Biochemist: The target is a DUF309 domain-containing protein from Rhodospirillales.

Target sequence: MTALQATSPLPTLPGDVVALPARPHHPGTGSVADMALLEEVKQACPERTDPGKWRQNRTYRYGWSLFEAGFYWEAHEVWEPVWLACRPNSLEKSFLRAAIQLTNACLKDAMGKTNAARRLFDEVEGLVSELKTALGAENTSYMGVDMTRFARRES

Starting minibinder sequence: MTEEEREREEIPRLAAFLERRVEELRREARETGDPSARFDLAQFNAIMNSPSYAGMSLLERLRRAYLTIAPD

Computed backbone of the complex, before any changes:
């Protein structure tokens, strides 16, 4: 069980935030300590999201660690400032929107809200399709992540 | 119909739906104690009021809220 929570799609790098919340949280809930950690990571977000420097963006990278460990609300939270710091109408803004919506889809799926999850996964699929078109057929990765990571989880 | 005309019609339609849906969720949370209703209300509040969404247009916020809290 714990082995899957330690896996991230990105290679581990020096300076990565490794601490996880004590347990998954819902909007408006959470211990003071877990919220303080999340806020610290969010405040460390670079002012501009440079897709070429994703390796140096600890806020972005922590979002994937959280997501893969099943902390979907927390991943959503740390990716919001990363998304906000993207240039308007950029590929990285579309990519971060897809990542954020993936967390929402997974949240609904975890709650057993099958139709809500389906609607959100459909949106993610559309965003990823547009991103793939813009990147070109030979490019299967963006910001260190293979686009297949956005695929709907089998249940 | 033009894209601008579609957006003008969609905003009041989504707003009206979400207003009714939020009241339904508030009632469910109050009367049943349903954790799912409370979760949906918290997500709606975050989408509409969090500074993290400041770069989103009203229409984008309403569409995101709809996808998130529409009935299962």
């Amino acid at each position: 069980m714990t082995a899957l929570q330690a896996t991230s799609p990105l290679p581990t790098l020096p300076g990565d935030v490794v601490a996880l919340p004590a347990r998954p949280h819902h909007p408006g809930t959470g211990s003071v300590a877990d919220m303080a950690l999340l806020e610290e990571v969010k405040q460390a977000c670079p002012e501009r999201t440079d897709p070429g420097k994703w390796r140096q963006n600890r806020t972005y990278r922590y979002g994937w660690s959280l997501f893969e460990a099943g902390f979907y609300w927390e991943a959503h939270e740390v990716w919001e400032p990363v998304w906000l710091a993207c240039r308007p109408n950029s590929l990285e803004k579309s990519f971060l929107r897809a990542a954020i919506q993936l967390t929402n889809a997974c949240l609904k799926d975890a709650m057993g809200k099958t139709n809500a999850a389906r609607r959100l996964f459909d949106e993610v699929e559309g965003l990823v399709s547009e991103l793939k078109t813009a990147l070109g057929a030979e490019n299967t990765s963006y910001m260190g992540v293979d686009m297949t990571r956005f695929a709907r989880r089998e249940s | 119909m033009t894209e601008e005309e579609r957006e003008r019609e969609e905003i009041p339609r989504l707003a009206a739906f979400l207003e009714r849906r939020v009241e339904e969720l508030r009632r469910e949370a109050r009367e049943t104690g349903d954790p799912s209703a409370r979760f949906d209300l918290a997500q709606f509040n975050a989408i509409m009021n969090s500074p993290s969404y400041a770069g989103m247009s009203l229409l984008e916020r309403l569409r995101r809220a709809y996808l998130t809290i529409a009935p299962d």

Structural biologist: All the structures and binding effects we discuss are computed predictions, not measurements.

Biochemist: The first step makes Ala42Leu and Gly55Phe in the binder. What do the original residues touch, and what happens?

Structural biologist: Ala42, in helix 2, rests on target Pro27, while Gly55, in a loop, has no regular partner. The pair is predicted to be harmful, so the starting sequence remains the working design. The variant cannot be placed reliably on the target, which leaves the cause unclear.

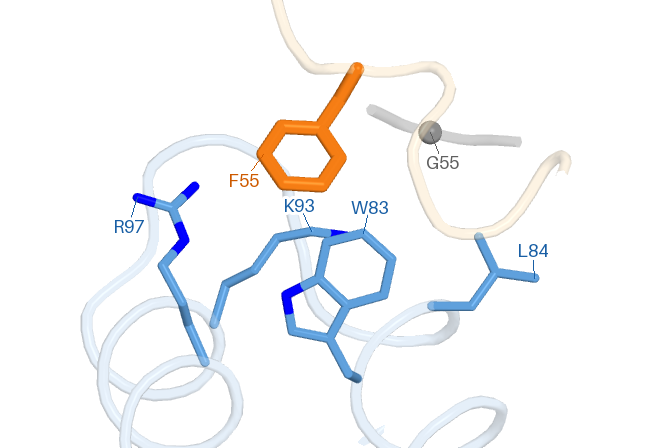
Binder Gly55Phe, with the old residue in gray, the new side chain in orange, and target Trp83, Leu84, Lys93 and Arg97 in blue. Dashes in these pictures mark polar contacts in a single prediction; the description keeps to bonds found in a majority of the models.

Biochemist: What about Ser36Asp in helix 2 with Thr68Phe in helix 3?

Structural biologist: Ser36 touches target Met111, and Thr68 has a backbone hydrogen bond to target Lys108. Predicted affinity increases greatly, and both substitutions are kept. Those contacts survive, while Asp36 adds a salt bridge to target Lys113 and Phe68 lies against target Asn104, Leu107 and Lys108. Binder Arg64 also pairs with target Glu80 and leaves the vicinity of target Arg97. Charge pairing and burial of the ring probably help, though their shares cannot be separated.

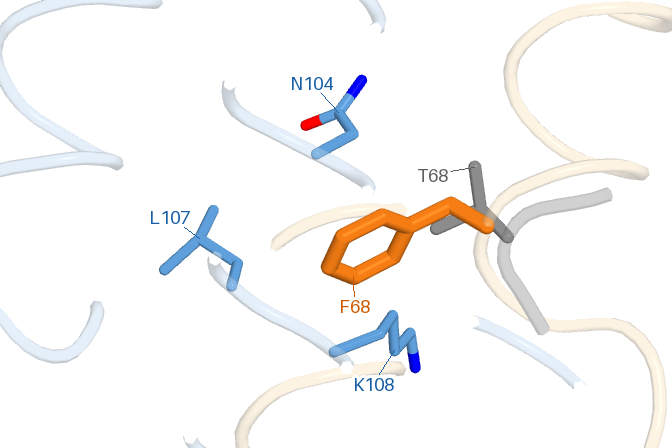
Binder Thr68Phe with target Asn104, Leu107 and Lys108.

Biochemist: How does Met56Trp fare, in the loop between those helices?

Structural biologist: Met56 leans on target Trp83. With tryptophan, the binder is predicted to bind much more weakly, so methionine stays. No dependable binding arrangement emerges; perhaps the rigid double ring cannot fit where a flexible chain does.

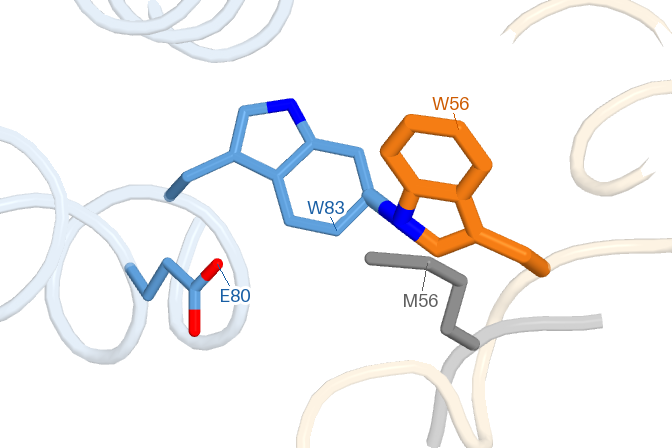
Binder Met56Trp with target Glu80 and Trp83.

Biochemist: And Asp36Trp?

Structural biologist: Asp36 touches target Met111 and forms the salt bridge with Lys113. This substitution underperforms in silico and is dropped. Tryptophan reaches target His26, Pro27 and Met111, but the added packing apparently fails to repay the lost charge pair.

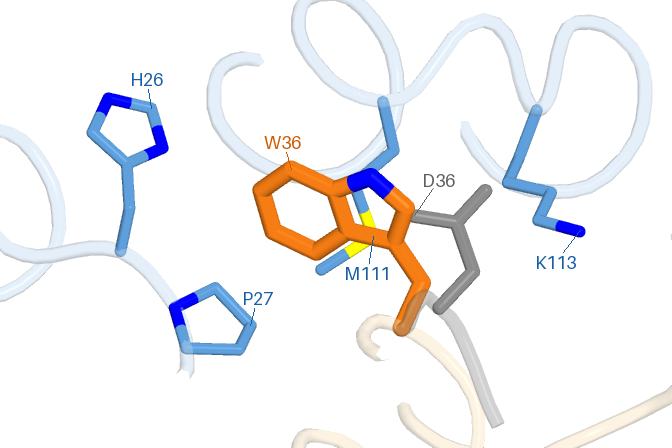
Binder Asp36Trp with target His26, Pro27, Met111 and Lys113.

Biochemist: Asp40Glu and Arg64Lys both preserve charge. What do they do together?

Structural biologist: Asp40, in helix 2, forms a salt bridge with target Lys108, as Arg64, in helix 3, does with target Glu80. The step is predicted to destabilize the complex severely, and neither substitution is kept. Without a trustworthy model of the bound variant I cannot blame either one, but preserving charge is evidently not enough.

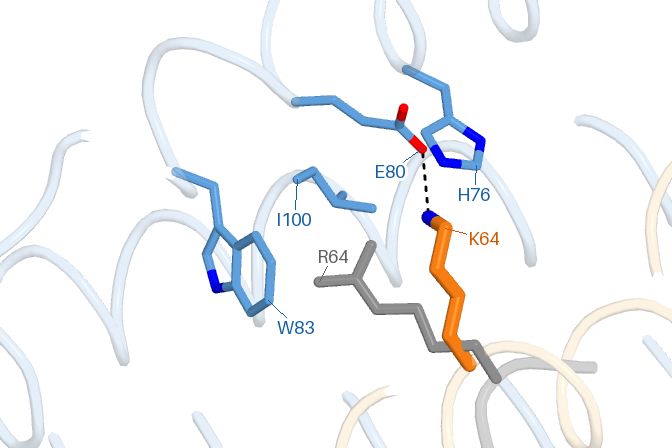
Binder Arg64Lys with target His76, Glu80, Trp83 and Ile100.

Biochemist: Next come Phe39Ile and Gln43Met, both in helix 2.

Structural biologist: Phe39 contacts target His26, Pro27, Trp73, Leu107 and Met111, whereas Gln43 only grazes target Trp73 and His76. The pair is predicted to be helpful and joins the working design. Ile39 retains just His26 and Met111, but Met43 settles against Trp73 and His76. Binder Tyr53 gains hydrogen bonds to target His76 and Glu80, although binder Arg64 is again near target Arg97. Methionine's flexible, nonpolar chain plausibly suits the two rings better than an amide, but neither substitution is tested alone.

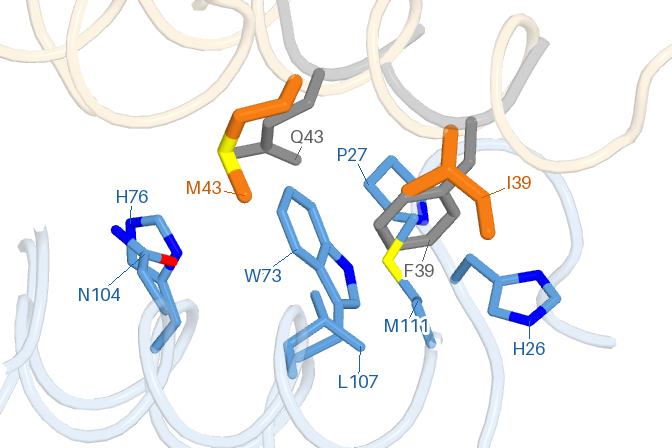
Binder Phe39Ile and Gln43Met with target His26, Pro27, Trp73, His76, Leu107 and Met111.

Biochemist: What follows from Phe68Met with Asp72Ala?

Structural biologist: Phe68 covers target Asn104, Leu107 and Lys108. Asp72, at the tip of the binder's tail, touches target Lys113 and hydrogen bonds to the backbone of target Thr114, Asn115 and Ala116. Predicted affinity decreases sharply, so both are discarded. Met68 keeps the backbone bond but packs against only Asn104, and Ala72 hardly reaches the target. Those target residues 114 to 116 begin a helix, where exposed backbone NH groups welcome a carboxylate, so losing that cap may add to the cost of losing the ring.

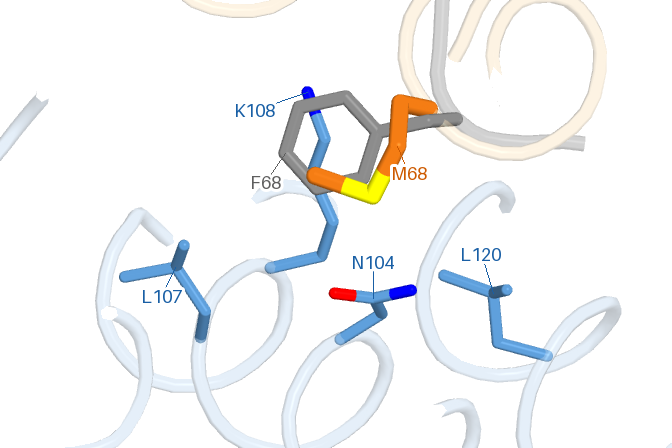
Binder Phe68Met with target Asn104, Leu107, Lys108 and Leu120.

Biochemist: And Leu67Val with Asp72Glu?

Structural biologist: Leu67, in helix 3, sits against target Leu120 and Glu123 and has a backbone hydrogen bond to target Arg119; Asp72 supplies the cap. This step is predicted to be very harmful and is not kept. Val67 holds only Leu120, and Glu72 touches target Lys113 and Asn115 without the capping bonds. Valine may be too short and glutamate too long, though either could dominate.

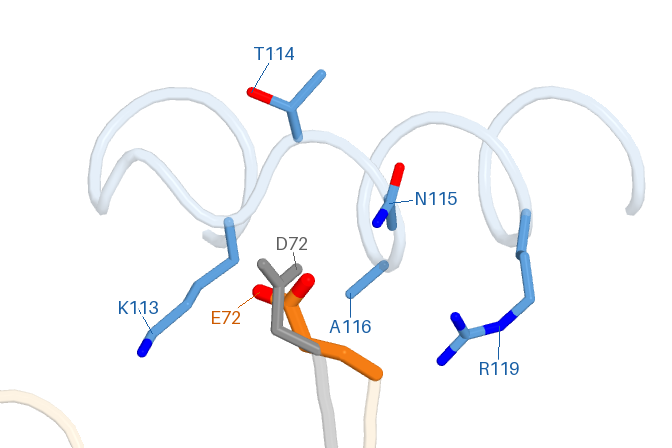
Binder Asp72Glu with target Lys113, Thr114, Asn115, Ala116 and Arg119.

Biochemist: What does Arg64Gln do by itself?

Structural biologist: Arg64 has its salt bridge with target Glu80 but lies near the positive target Arg97. The variant is predicted to bind far more tightly and becomes the working design. Gln64 hydrogen bonds to target Gln101, while binder Ala42 gains contact with target Trp73, and binder Tyr53 with target Trp83. A neutral amide probably removes the repulsion while still finding a polar partner, which seems to outweigh the lost salt bridge. The earlier lysine retained the positive charge.

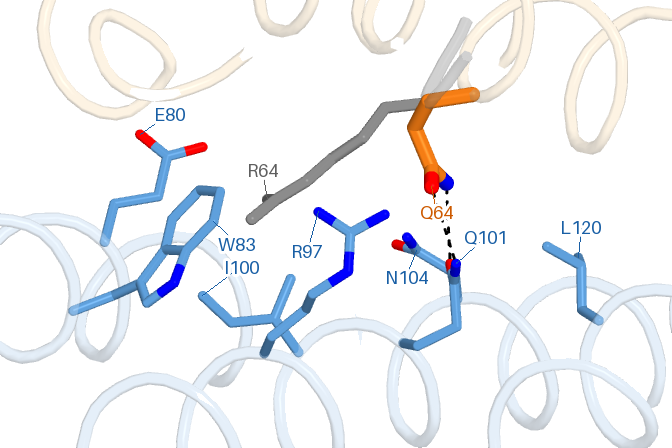
Binder Arg64Gln with nearby target residues including Glu80, Arg97 and Gln101.

Biochemist: How about Glu19Ala, in helix 1?

Structural biologist: Glu19 has no consistent contact with the target. The substitution is predicted to be harmless, but brings no gain and is not adopted. Alanine finds no partner either, which likely explains the indifference.

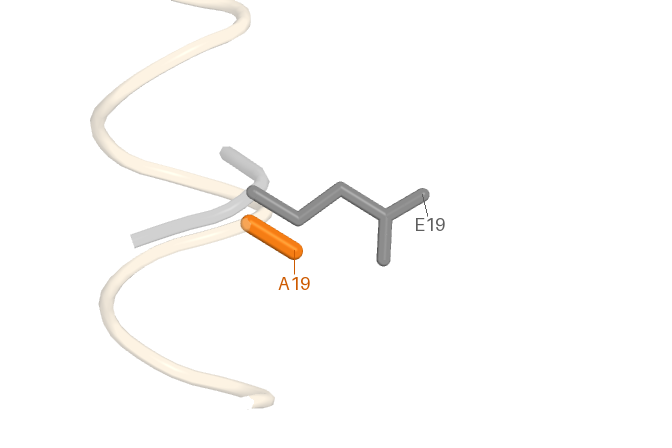
Binder Glu19Ala, with no target residue close enough to be drawn.

Biochemist: Then Arg38Gln with Met56Gln?

Structural biologist: Arg38, in helix 2, brushes target His26 and Thr29, and Met56 rests on target Trp83. Predicted affinity is about the same, so the working design stands. Gln38 skims target Pro27, Gln56 still lies against Trp83, and binder Ser52 gains a hydrogen bond to target Glu80. Glutamine may pass at 56 because it is flexible and close to methionine in size.

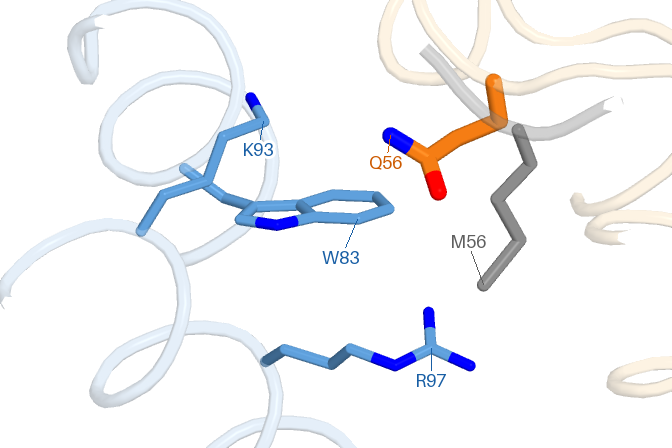
Binder Met56Gln with target Trp83, Lys93 and Arg97.

Biochemist: What happens with Ala16Pro?

Structural biologist: Ala16, in helix 1, makes no lasting target contact. The variant performs about equally in silico, and alanine stays. Proline also remains off the interface. It often disrupts helices, so this result should not be read as reassurance about folding.

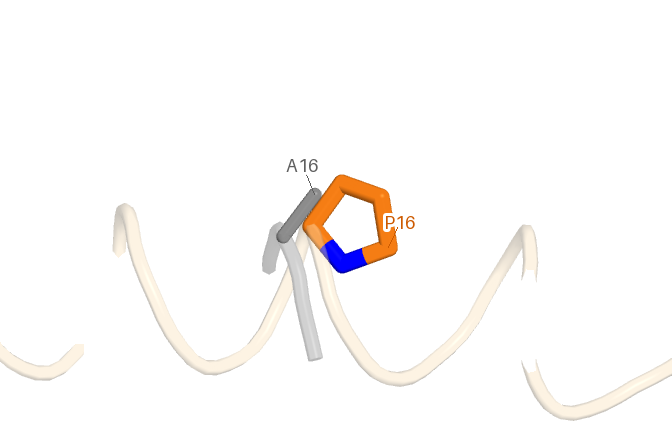
Binder Ala16Pro, with no target residue near enough to show.

Biochemist: And Glu9Ala, in the same helix?

Structural biologist: Glu9 has no regular partner on the target. The substitution is predicted to be neutral and is left out. Alanine gains no contact, so this position probably contributes little to the interface.

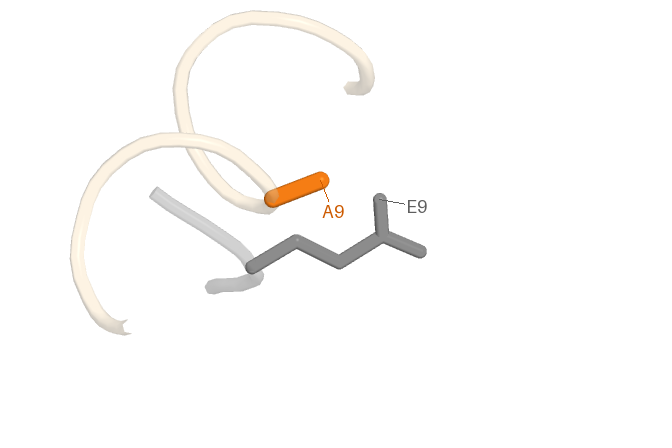
Binder Glu9Ala, with no target residue within drawing range.

Biochemist: What comes of Ile39Leu with Met56Phe?

Structural biologist: Ile39 touches target His26 and Met111, and Met56 touches target Trp83. Together the substitutions are predicted to destabilize the complex, and both are dropped. Yet the old contacts persist, with Leu39 adding target Trp73 and Leu107, and Phe56 adding target Arg97. The contacts do not explain the decline, though an aromatic residue at 56 again accompanies a loss.

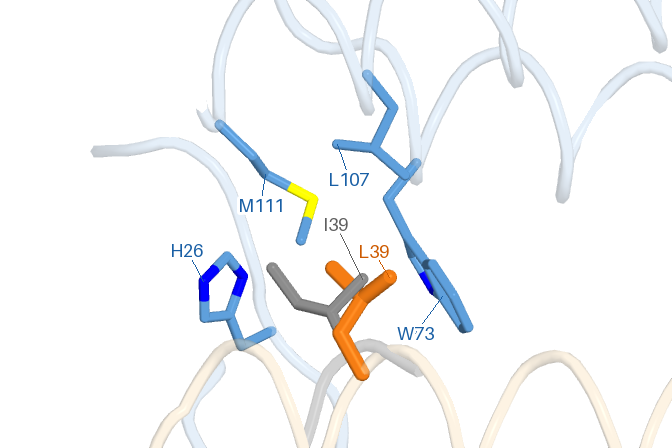
Binder Ile39Leu with target His26, Trp73, Leu107 and Met111.

Biochemist: How do Asp36Asn and Phe68Val fare?

Structural biologist: Asp36 meets target Met111 and pairs with Lys113, while Phe68 spans target Asn104, Leu107 and Lys108. The variant underperforms the working design in silico and is set aside. Asn36 keeps both neighbors but loses the salt bridge, and Val68 retains only the backbone bond to Lys108. Either loss could account for the result.

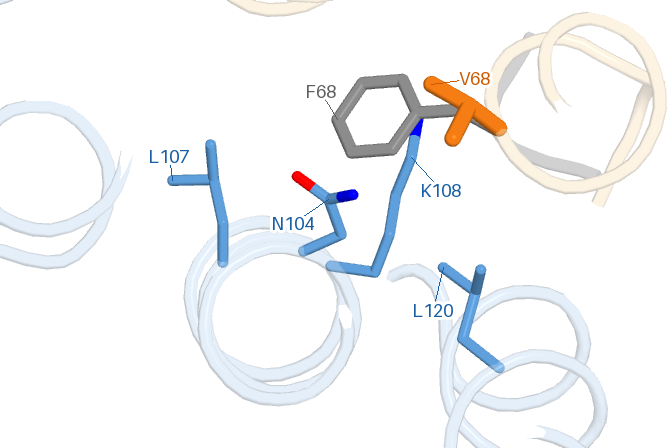
Binder Phe68Val with target Asn104, Leu107, Lys108 and Leu120.

Biochemist: What about Phe68Leu alone?

Structural biologist: It replaces the ring lying on those same three target residues. Predicted affinity decreases, so phenylalanine stays. Leu68 keeps the backbone bond and touches target Asn104 and Leu120, but no longer packs against Leu107 or Lys108. Because this step isolates position 68, it suggests that the ring's breadth matters beyond simple hydrophobicity.

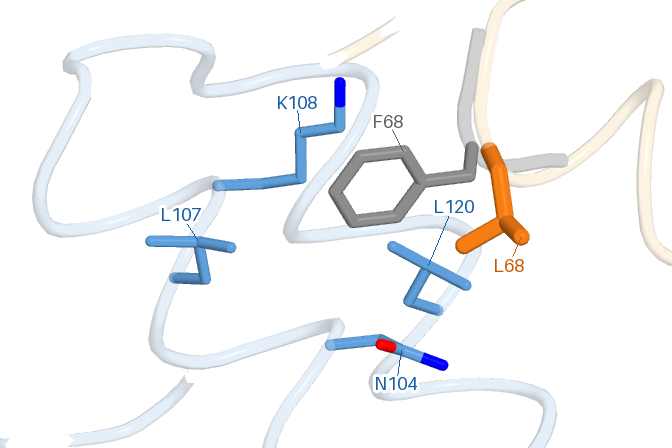
Binder Phe68Leu with target Asn104, Leu107, Lys108 and Leu120.

Biochemist: And Phe68Ala with Pro71Thr?

Structural biologist: Phe68 covers that same patch, and Pro71, in the tail, has a backbone hydrogen bond to target Arg119. This variant is predicted to bind far more weakly and is rejected. Both positions keep their backbone bonds, but the ring's packing disappears, and binder Tyr53 loses target Trp83. The missing ring is a likely cause, although a floppier tail without proline could contribute.

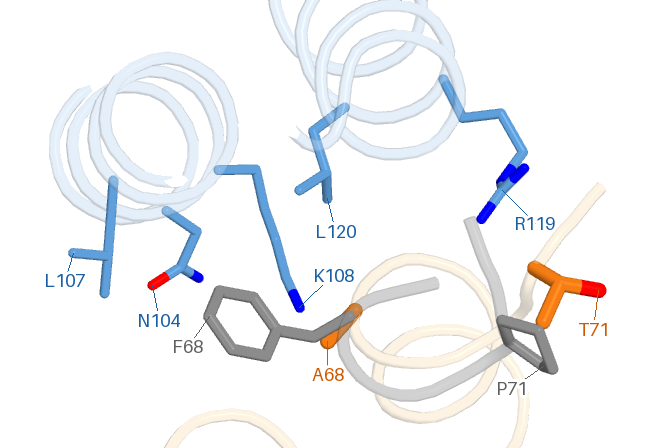
Binder Phe68Ala and Pro71Thr with target Asn104, Leu107, Lys108, Arg119 and Leu120.

Biochemist: What do Met43Ile and Met56Leu do?

Structural biologist: Met43 lies against target Trp73 and His76, and Met56 against target Trp83. The pair is predicted to be strongly harmful, so both methionines remain. Ile43 keeps Trp73 but loses His76, Leu56 still meets Trp83, and binder Ala42 loses Trp73. Shorter, branched chains may adapt less well to these rings, though the two effects cannot be told apart.

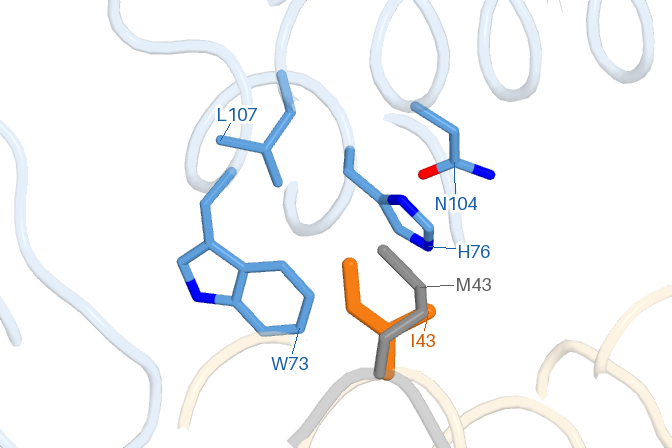
Binder Met43Ile with target Trp73, His76, Asn104 and Leu107.

Biochemist: Which design comes out best overall?

Structural biologist: The one carrying Ser36Asp, Phe39Ile, Gln43Met, Arg64Gln and Thr68Phe. It far outperforms the starting design in silico, and its interface is modelled with confidence.

Final sequence: MTEEEREREEIPRLAAFLERRVEELRREARETGDPDARIDLAMFNAIMNSPSYAGMSLLERLRQAYLFIAPD

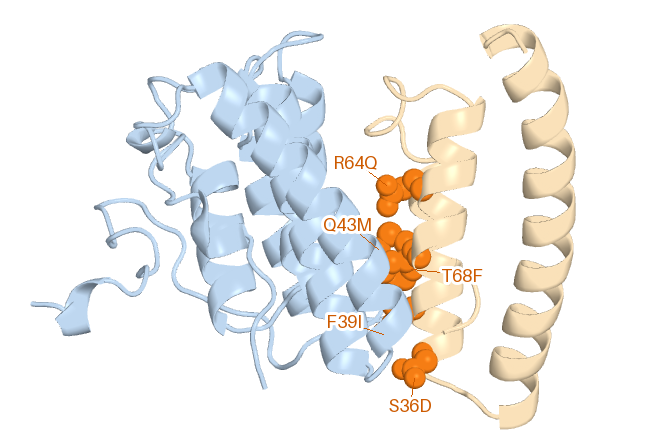
The final complex, with the target in pale blue, the binder in pale orange, and side chains that differ from the start as orange spheres.

Biochemist: So what does this target want from a binder?

Structural biologist: The predictions favor a broad aromatic ring at binder position 68, over target Asn104, Leu107 and Lys108, and a neutral amide at 64, facing target Gln101. They favor aspartate at 36 to pair with target Lys113. Single substitutions support each of these.

Other preferences rest on paired substitutions and are less certain. Binder Asp40 pairs with target Lys108, and binder Asp72 caps a target helix. Methionine at 43 reaches target Trp73 and His76, isoleucine at 39 meets target His26 and Met111, and leucine at 67 lies along target Arg119 and Glu123. In the loop, a slim, flexible chain at 56 seems to suit target Trp83, while the helix 1 positions tried make little difference.

The predictions argue against shrinking the side chain at 68, removing the acid at 36, placing positive charge near target Arg97, or putting a bulky ring at 56. They also counsel care with seemingly conservative swaps, since variants that lengthen Asp40 or Asp72, or put a branched chain at 43, all lose much predicted affinity.